Target, a DUF1330 domain-containing protein from Anaerofustis: MSYYFIVNIYLKEKSKPEEYKDYIDLVKPIVEKYGGEYLVRTDEITYLTDDYTPDRIIIIRFKDIHSLNKCFDSKEYKQIENKRTGFVRSEAVVIGGSDENM

Starting nanobody: QVQLQESGGGLEQAGDSLRLSCAASGLSSFFNNLGWFRQAPGKEREFVAYINKGGGRTYYTNSVKGRFTISRDNAKNTVYLQMNSLKPEDTAVYYCARAIVNLNLYDDEGYAYWGQGTQVTVSS

Here is the predicted structure of the unmutated complex.
């Protein structure tokens, strides 16, 4: 059983992606330390409906739900999360699924 | 660290109302969903109500639907349980808990951080 952390990112000001860049650079090593694997992190998005328009989509796989929880409850993550929440609106879910049919 | 503190318990008569509060600190931006559980003497701890960070998703156990309302004030980092039309079977210690990510939200294994509990006693 794998767990997928899926985040839709909406920039609060589309002209200022650099402020969010610090978070992006810092968060990847933290996620990887706790066993997360980035499957997708992209702004190359085609919108098929009018009401779903994220600026960036992130999909991170964890093989163990406890590792996912430890990652986002960690001191390292909490020290940087303001760099995300200050500059973007995020919508997120976690889903469970089998790796074998992906 | 995540810390949760319940308050507002007491002794009530059947039919009365009571509001519980849960003061929360140390919550993260993604993991800020809270629930109320209760444990009656001699029984397992059971789910009562759940609220997400934004307040738009709430869930209740069937025995409290229509009588209890969960709400939150994010400016105060506080979640409330308004308990109306109290019954003797509502007598329990009530716990506030922060959800962990899991795919089965209605049992206590889906929660990692717990308050100390506040006693609610409802006499007939």
């Amino acid at each position: 059983m794998s767990y997928y952390f899926i985040v839709n990112i909406y920039l609060k000001e589309k002209s200022k992606p650099e402020e969010y860049k610090d978070y992006i650079d810092l968060v990847k090593p933290i996620v990887e330390k706790y066993g997360g694997e980035y499957l997708v992190r992209t702004d190359e998005i085609t919108y098929l409906t009018d009401d779903y328009t994220p600026d960036r989509i992130i999909i991170i796989r964890f093989k163990d739900i406890h590792s996912l929880n430890k990652c986002f409850d960690s001191k390292e993550y909490k020290q940087i999360e303001n760099k995300r929440t200050g500059f973007v609106r995020s919508e997120a879910v976690v889903i469970g699924g089998s790796d074998e049919n992906m | 660290q995540v810390q949760l503190q319940e308050s507002g318990g007491g002794l009530e008569q059947a039919g009365d109302s009571l509001r519980l509060s849960c003061a929360a600190s140390g919550l993260s931006s993604f993991f800020n969903n809270l629930g109320w559980f209760r444990q009656a003497p001699g029984k397992e701890r059971e789910f009562v109500a759940y609220i997400n960070k934004g307040g738009g998703r709430t869930y209740y156990t069937n025995s409290v639907k229509g009588r209890f309302t969960i709400s939150r004030d994010n400016a105060k980092n506080t979640v409330y349980l308004q308990m109306n039309s109290l019954k003797p079977e509502d007598t329990a210690v009530y716990y506030c808990a922060r959800a962990i990510v899991n795919l089965n939200l209605y049992d206590d294994e889906g929660y990692a951080y717990w308050g100390q509990g506040t006693q609610v006693t409802v006499s007939s």

The site combined the target's helical residues between I65 and T85 with strand residues Y3, F5, V7, S90, A92 and V94. The nanobody reached it through CDR1 (positions 26 to 31) and CDR3 (98 to 103), numbered sequentially along the chain. Every structure and binding effect described here was computed, and none was measured. Each mutant was built on the best nanobody so far, the parent, and compared with it.

The first mutant combined G26→P and S29→P. G26 had hydrogen-bonded through its backbone to the target's K78, while S29 bonded to the target's E81 and R84. The predicted loss was large, and no reliable pose emerged. Proline restricts the backbone and has no amide hydrogen to donate, which may have disrupted a stretch that depended on backbone bonds.

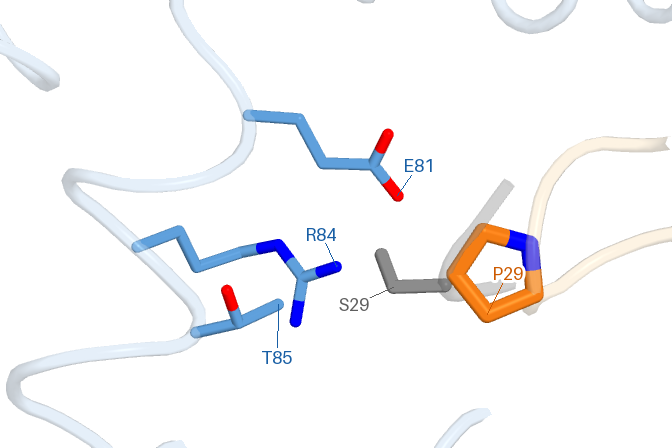
S29→P near the target's E81, R84 and T85, with the old side chain gray, the new one orange and target residues blue. These views use one predicted model apiece and draw its polar contacts as dashes; the discussion ignores those that don't recur across predictions.

S29→T was paired with F30→L, altering the serine that bonded to the target's E81 and R84 and the ring that lay against its F5, V7, R84, S90 and A92. The modelled interaction got weaker, and the pose was uncertain. Leucine may have underfilled that broad pocket, though threonine's extra methyl could also have interfered.

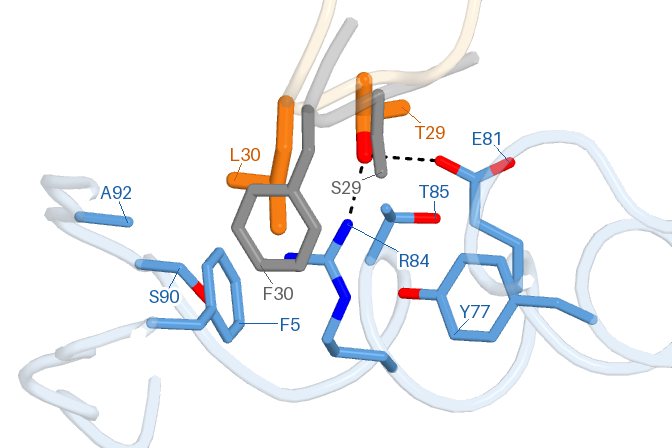
F30→L and S29→T beside the target's F5, E81, R84 and A92.

Next came G26→E and V101→F. Glycine had supplied the backbone bond to the target's K78. Valine had nestled among the target's I65, L68 and V94, its backbone bonding to N69. This mutant was predicted to bind much more weakly and could not be placed reliably. A phenyl ring may have been too large for the valine's niche, or the loop may have needed glycine's flexibility.

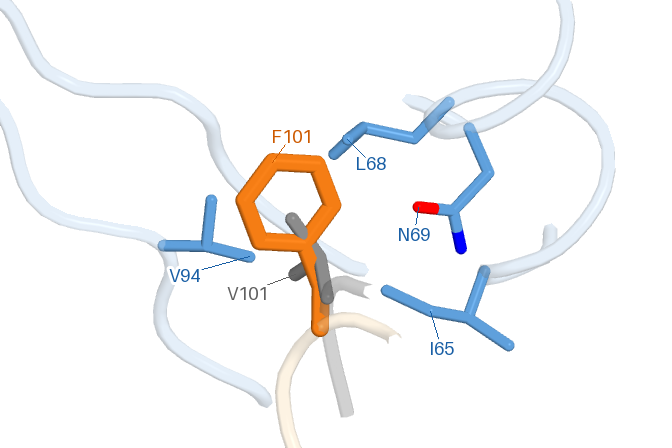
V101→F among the target's I65, L68, N69 and V94.

F31→T and V101→A shrank two hydrophobic side chains, one resting on the target's F72 and the other on its I65, L68 and V94. A large predicted loss followed, with no dependable pose. Both mutations removed nonpolar surface, so poorer packing was a plausible cause.

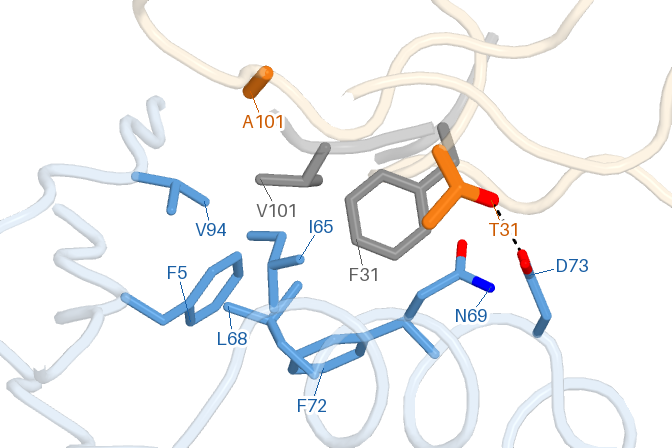
F31→T and V101→A with the target's I65, L68, F72 and V94.

F30→L returned alongside F31→H, replacing the rings that had occupied the target's F5 pocket and leaned on its F72. The modelled interaction became far weaker, and the binding geometry was unresolved. Histidine is more polar than phenylalanine, so together with the smaller leucine it may have eroded CDR1's hydrophobic contact.

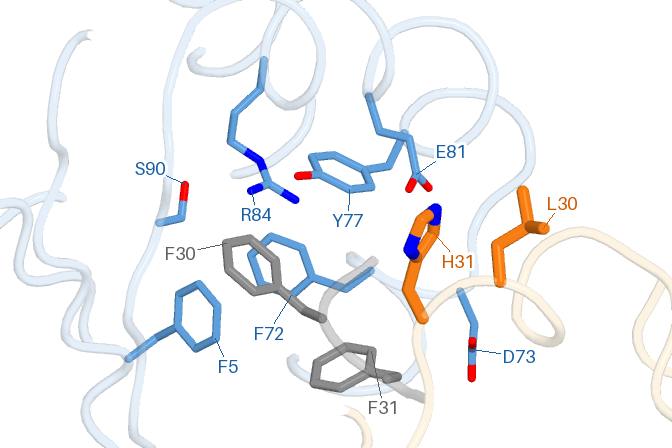
F30→L and F31→H, overlaid on the parent's pose, near the target's F5, F72 and R84.

Another mutant carried S28→V and S29→R. S28 had only grazed the target's F72 and E81, whereas S29 bonded to E81 and R84. Predicted binding fell sharply, without a trustworthy pose. Arginine might have paired with E81, but it also brought a long, positive side chain toward R84, where repulsion or crowding could have dominated.

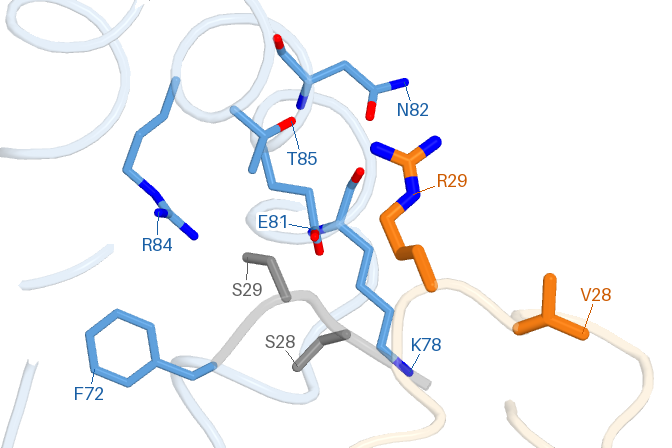
S29→R and S28→V, overlaid on the parent's pose, near the target's F72, E81 and R84.

In CDR3, I100→L and V101→Q changed the residue lying against the target's N69 and the valine contacting its I65, L68 and V94. The result was a predicted loss with an uncertain pose. Leucine is chemically close to isoleucine, so the likelier problem was glutamine's polar amide among hydrocarbon side chains, although the two were not tested separately.

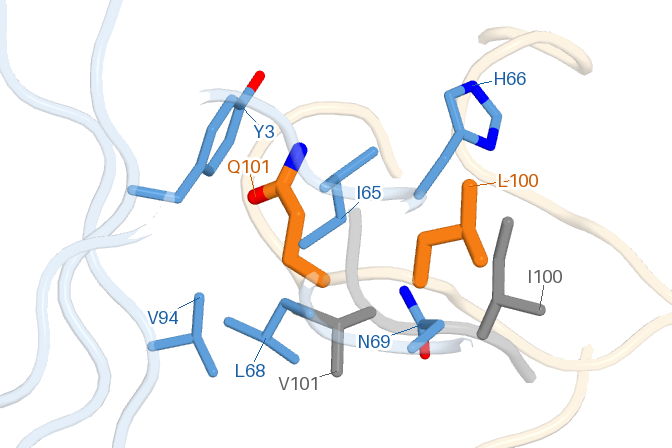
V101→Q and I100→L beside the target's I65, L68, N69 and V94.

S28→K and L103→I replaced a serine that hardly reached the target and a leucine that rested on the target's Y3. The nanobody was predicted to bind far more weakly, and no convincing pose was found. The old contacts did not readily explain so large an effect. Lysine might have been repelled by the target's K78, or isoleucine's earlier branch might have fitted Y3 poorly.

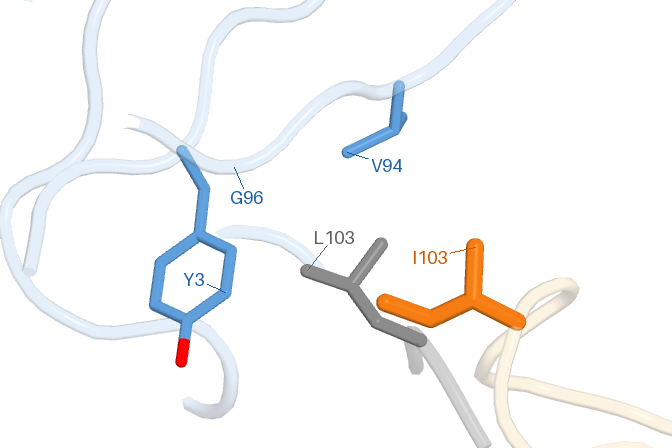
L103→I, overlaid on the parent's pose, near the target's Y3, V94 and G96.

S29→D and F31→L were then combined, changing the serine bonded to the target's E81 and R84 and the ring against its F72. The modelled interaction got stronger, and this mutant became the parent. D29 kept the backbone bond to E81, formed a salt bridge with R84 and touched the target's T85. L31 contacted the target's N69, F72 and D73, while the nanobody's F30 now reached F72 too. Charge pairing and better packing could both have contributed.

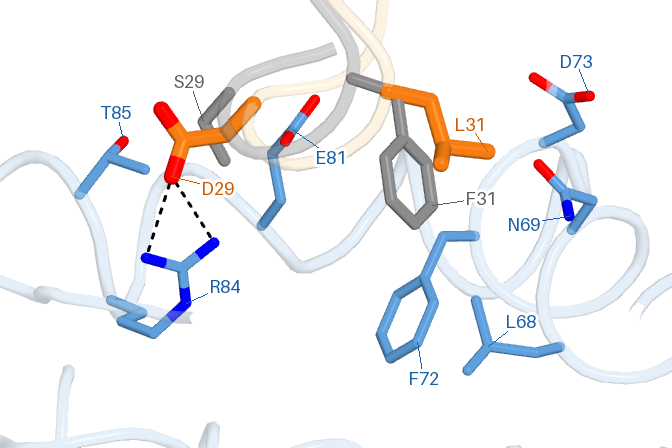
S29→D and F31→L with the target's N69, F72, D73, R84 and T85.

On this parent, G26→Y and D29→R replaced the glycine bonded to the target's K78 and the aspartate paired with its R84. The predicted loss was large, and the pose could not be established. Reversing the charge at 29 would turn attraction to R84 into repulsion, consistent with the earlier arginine mutant. Losing glycine may have added to the cost.

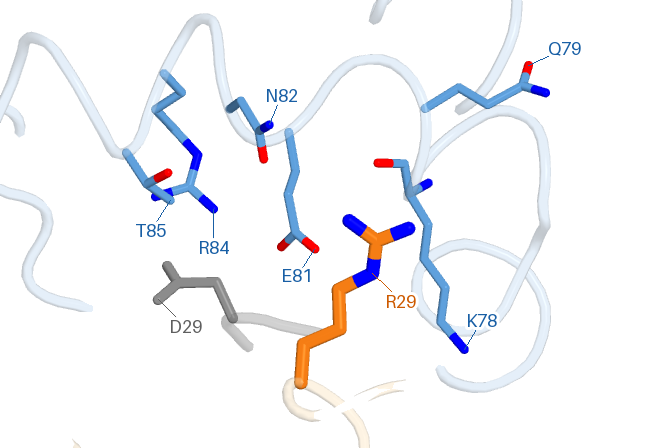
D29→R, overlaid on the parent's pose, near the target's E81, R84 and T85.

F30→W was tried with N52→S. F30 had been surrounded by the target's F5, V7, F72, R84, S90 and A92, while N52, in CDR2, made no lasting contact. The pair gave a predicted gain, and both mutations were carried forward. W30 retained all those partners and added packing and a hydrogen bond with the target's Y77. The larger indole, with its NH donor, probably filled the pocket better, fitting the predicted losses with leucine. S52 also stayed off the target, though an indirect effect could not be excluded.

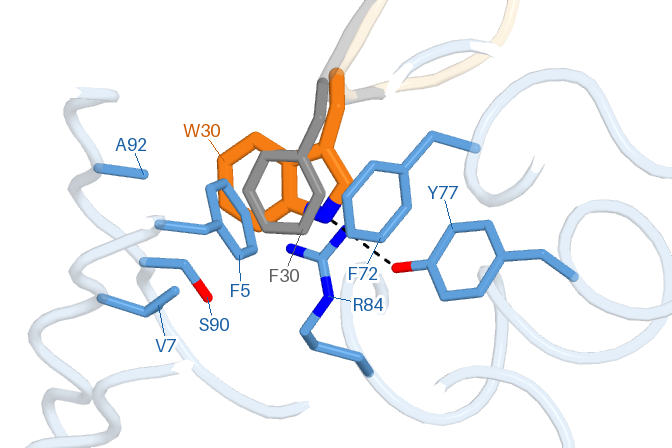
F30→W among the target's F5, V7, F72, Y77, R84, S90 and A92.

I100→V and V101→Y revisited the CDR3 residues that touched the target's N69 and its I65, L68 and V94 patch. The modelled interaction weakened greatly. V100 still met N69, but Y101 touched only I65 and lacked the backbone bond to N69. The nanobody's L31 also lost the target's D73. New hydrogen bonds from the nanobody's R98 and Y113, to N69 and D73 respectively, evidently did not compensate. As with phenylalanine, the ring at 101 was probably too bulky to settle in.

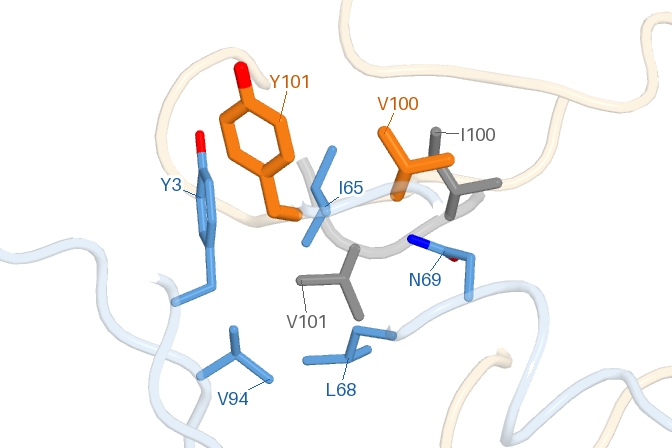
V101→Y and I100→V beside the target's I65, L68, N69 and V94.

L31→W and I100→R enlarged the leucine contacting the target's N69, F72 and D73 and the isoleucine against N69. This mutant was predicted to bind much more weakly. W31 shifted toward the target's F5 and L68, keeping only F72 of its old partners, and R100 scarcely reached N69. The nanobody's W30 lost F72, and its S28 lost a hydrogen bond to the F72 backbone and contact with the target's K78. A second indole may have crowded CDR1 out of register.

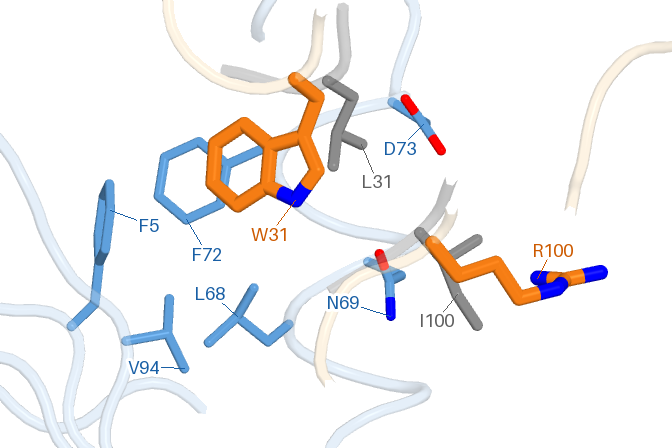
L31→W and I100→R near the target's F5, L68, N69 and F72.

L27→Q and V101→T introduced polar groups where leucine had brushed the target's E81 and valine had met its I65, L68 and V94. A large predicted loss resulted, with no credible pose. Threonine nearly matches valine in shape, so burying its hydroxyl in a nonpolar niche may have been costly. L27 might also have supported the loop's conformation.

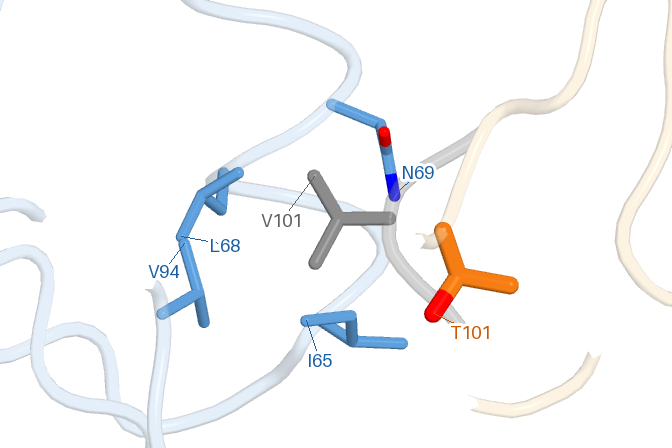
V101→T, overlaid on the parent's pose, among the target's I65, L68, N69 and V94.

S28→T and L31→T changed the serine that bonded to the target's F72 backbone and touched K78, and the leucine against the target's N69, F72 and D73. The modelled interaction got far weaker. Yet T28 kept its contacts and added F72 and D73 packing, while T31 lost N69 but hydrogen-bonded to D73 and the F72 backbone. The backbone bond to K78 passed from the nanobody's G26 to L27, and its V101 lost the target's I65. The contacts did not clearly explain the outcome, but polar bonds may have been a poor substitute for leucine's hydrophobic packing.

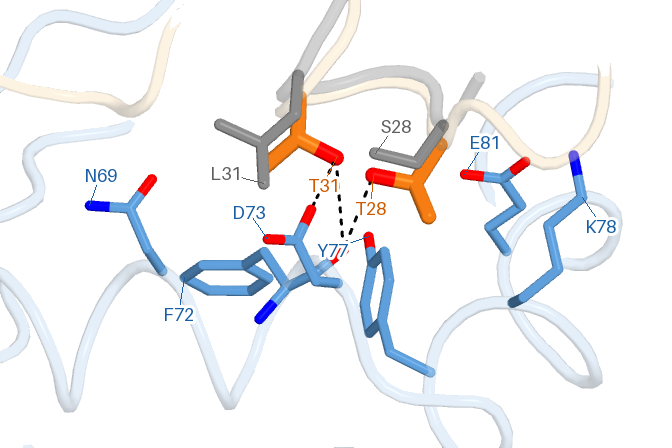
S28→T and L31→T beside the target's N69, F72, D73 and K78.

S28→G was combined with I100→Y, removing the serine that engaged the target's F72 backbone and K78 and replacing the isoleucine against its N69. The mutant was predicted to bind more tightly, and both mutations were kept. G28 only skimmed the target's E81, Y100 still lay against N69, and the nanobody's D29 now sat close to the like-charged E81. These contacts offered no obvious explanation. Glycine may have relaxed the loop, or tyrosine may have covered N69 better.

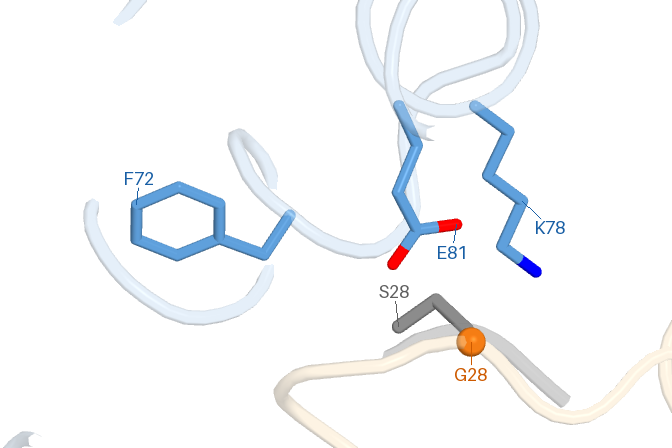
S28→G near the target's F72, K78 and E81.

That mutant was the best overall, carrying S28→G, S29→D, F30→W, F31→L, N52→S and I100→Y. It was predicted to bind far more tightly than the starting nanobody, with moderate confidence in its modelled interface.

Final nanobody: QVQLQESGGGLEQAGDSLRLSCAASGLGDWLNNLGWFRQAPGKEREFVAYISKGGGRTYYTNSVKGRFTISRDNAKNTVYLQMNSLKPEDTAVYYCARAYVNLNLYDDEGYAYWGQGTQVTVSS

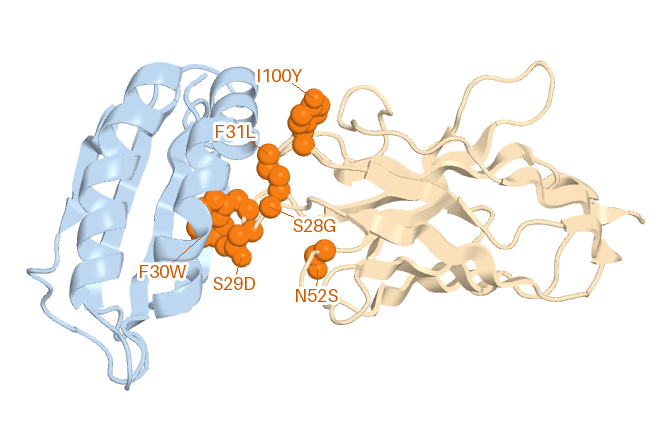
The final complex, with the target pale blue, the nanobody pale orange and side chains that differ from the start as orange spheres.

Against this target, the predictions favored a large aromatic at nanobody position 30, ideally tryptophan reaching the target's Y77, and a medium hydrophobic residue such as leucine at 31, against the target's F72. They favored aspartate at 29 to pair with the target's R84, despite the nearby E81, and valine at 101 for the target's I65, L68 and V94 niche. The best design also retained R98 in a salt bridge with the target's D73 and L103 against its Y3, with glycine at 26 and 28 and tyrosine at 100. Because mutations came in pairs, each preference remained an inference. The predictions argued against proline or arginine at 29, leucine at 30, polar residues or tryptophan at 31, replacing G26, and making position 101 larger, smaller or more polar.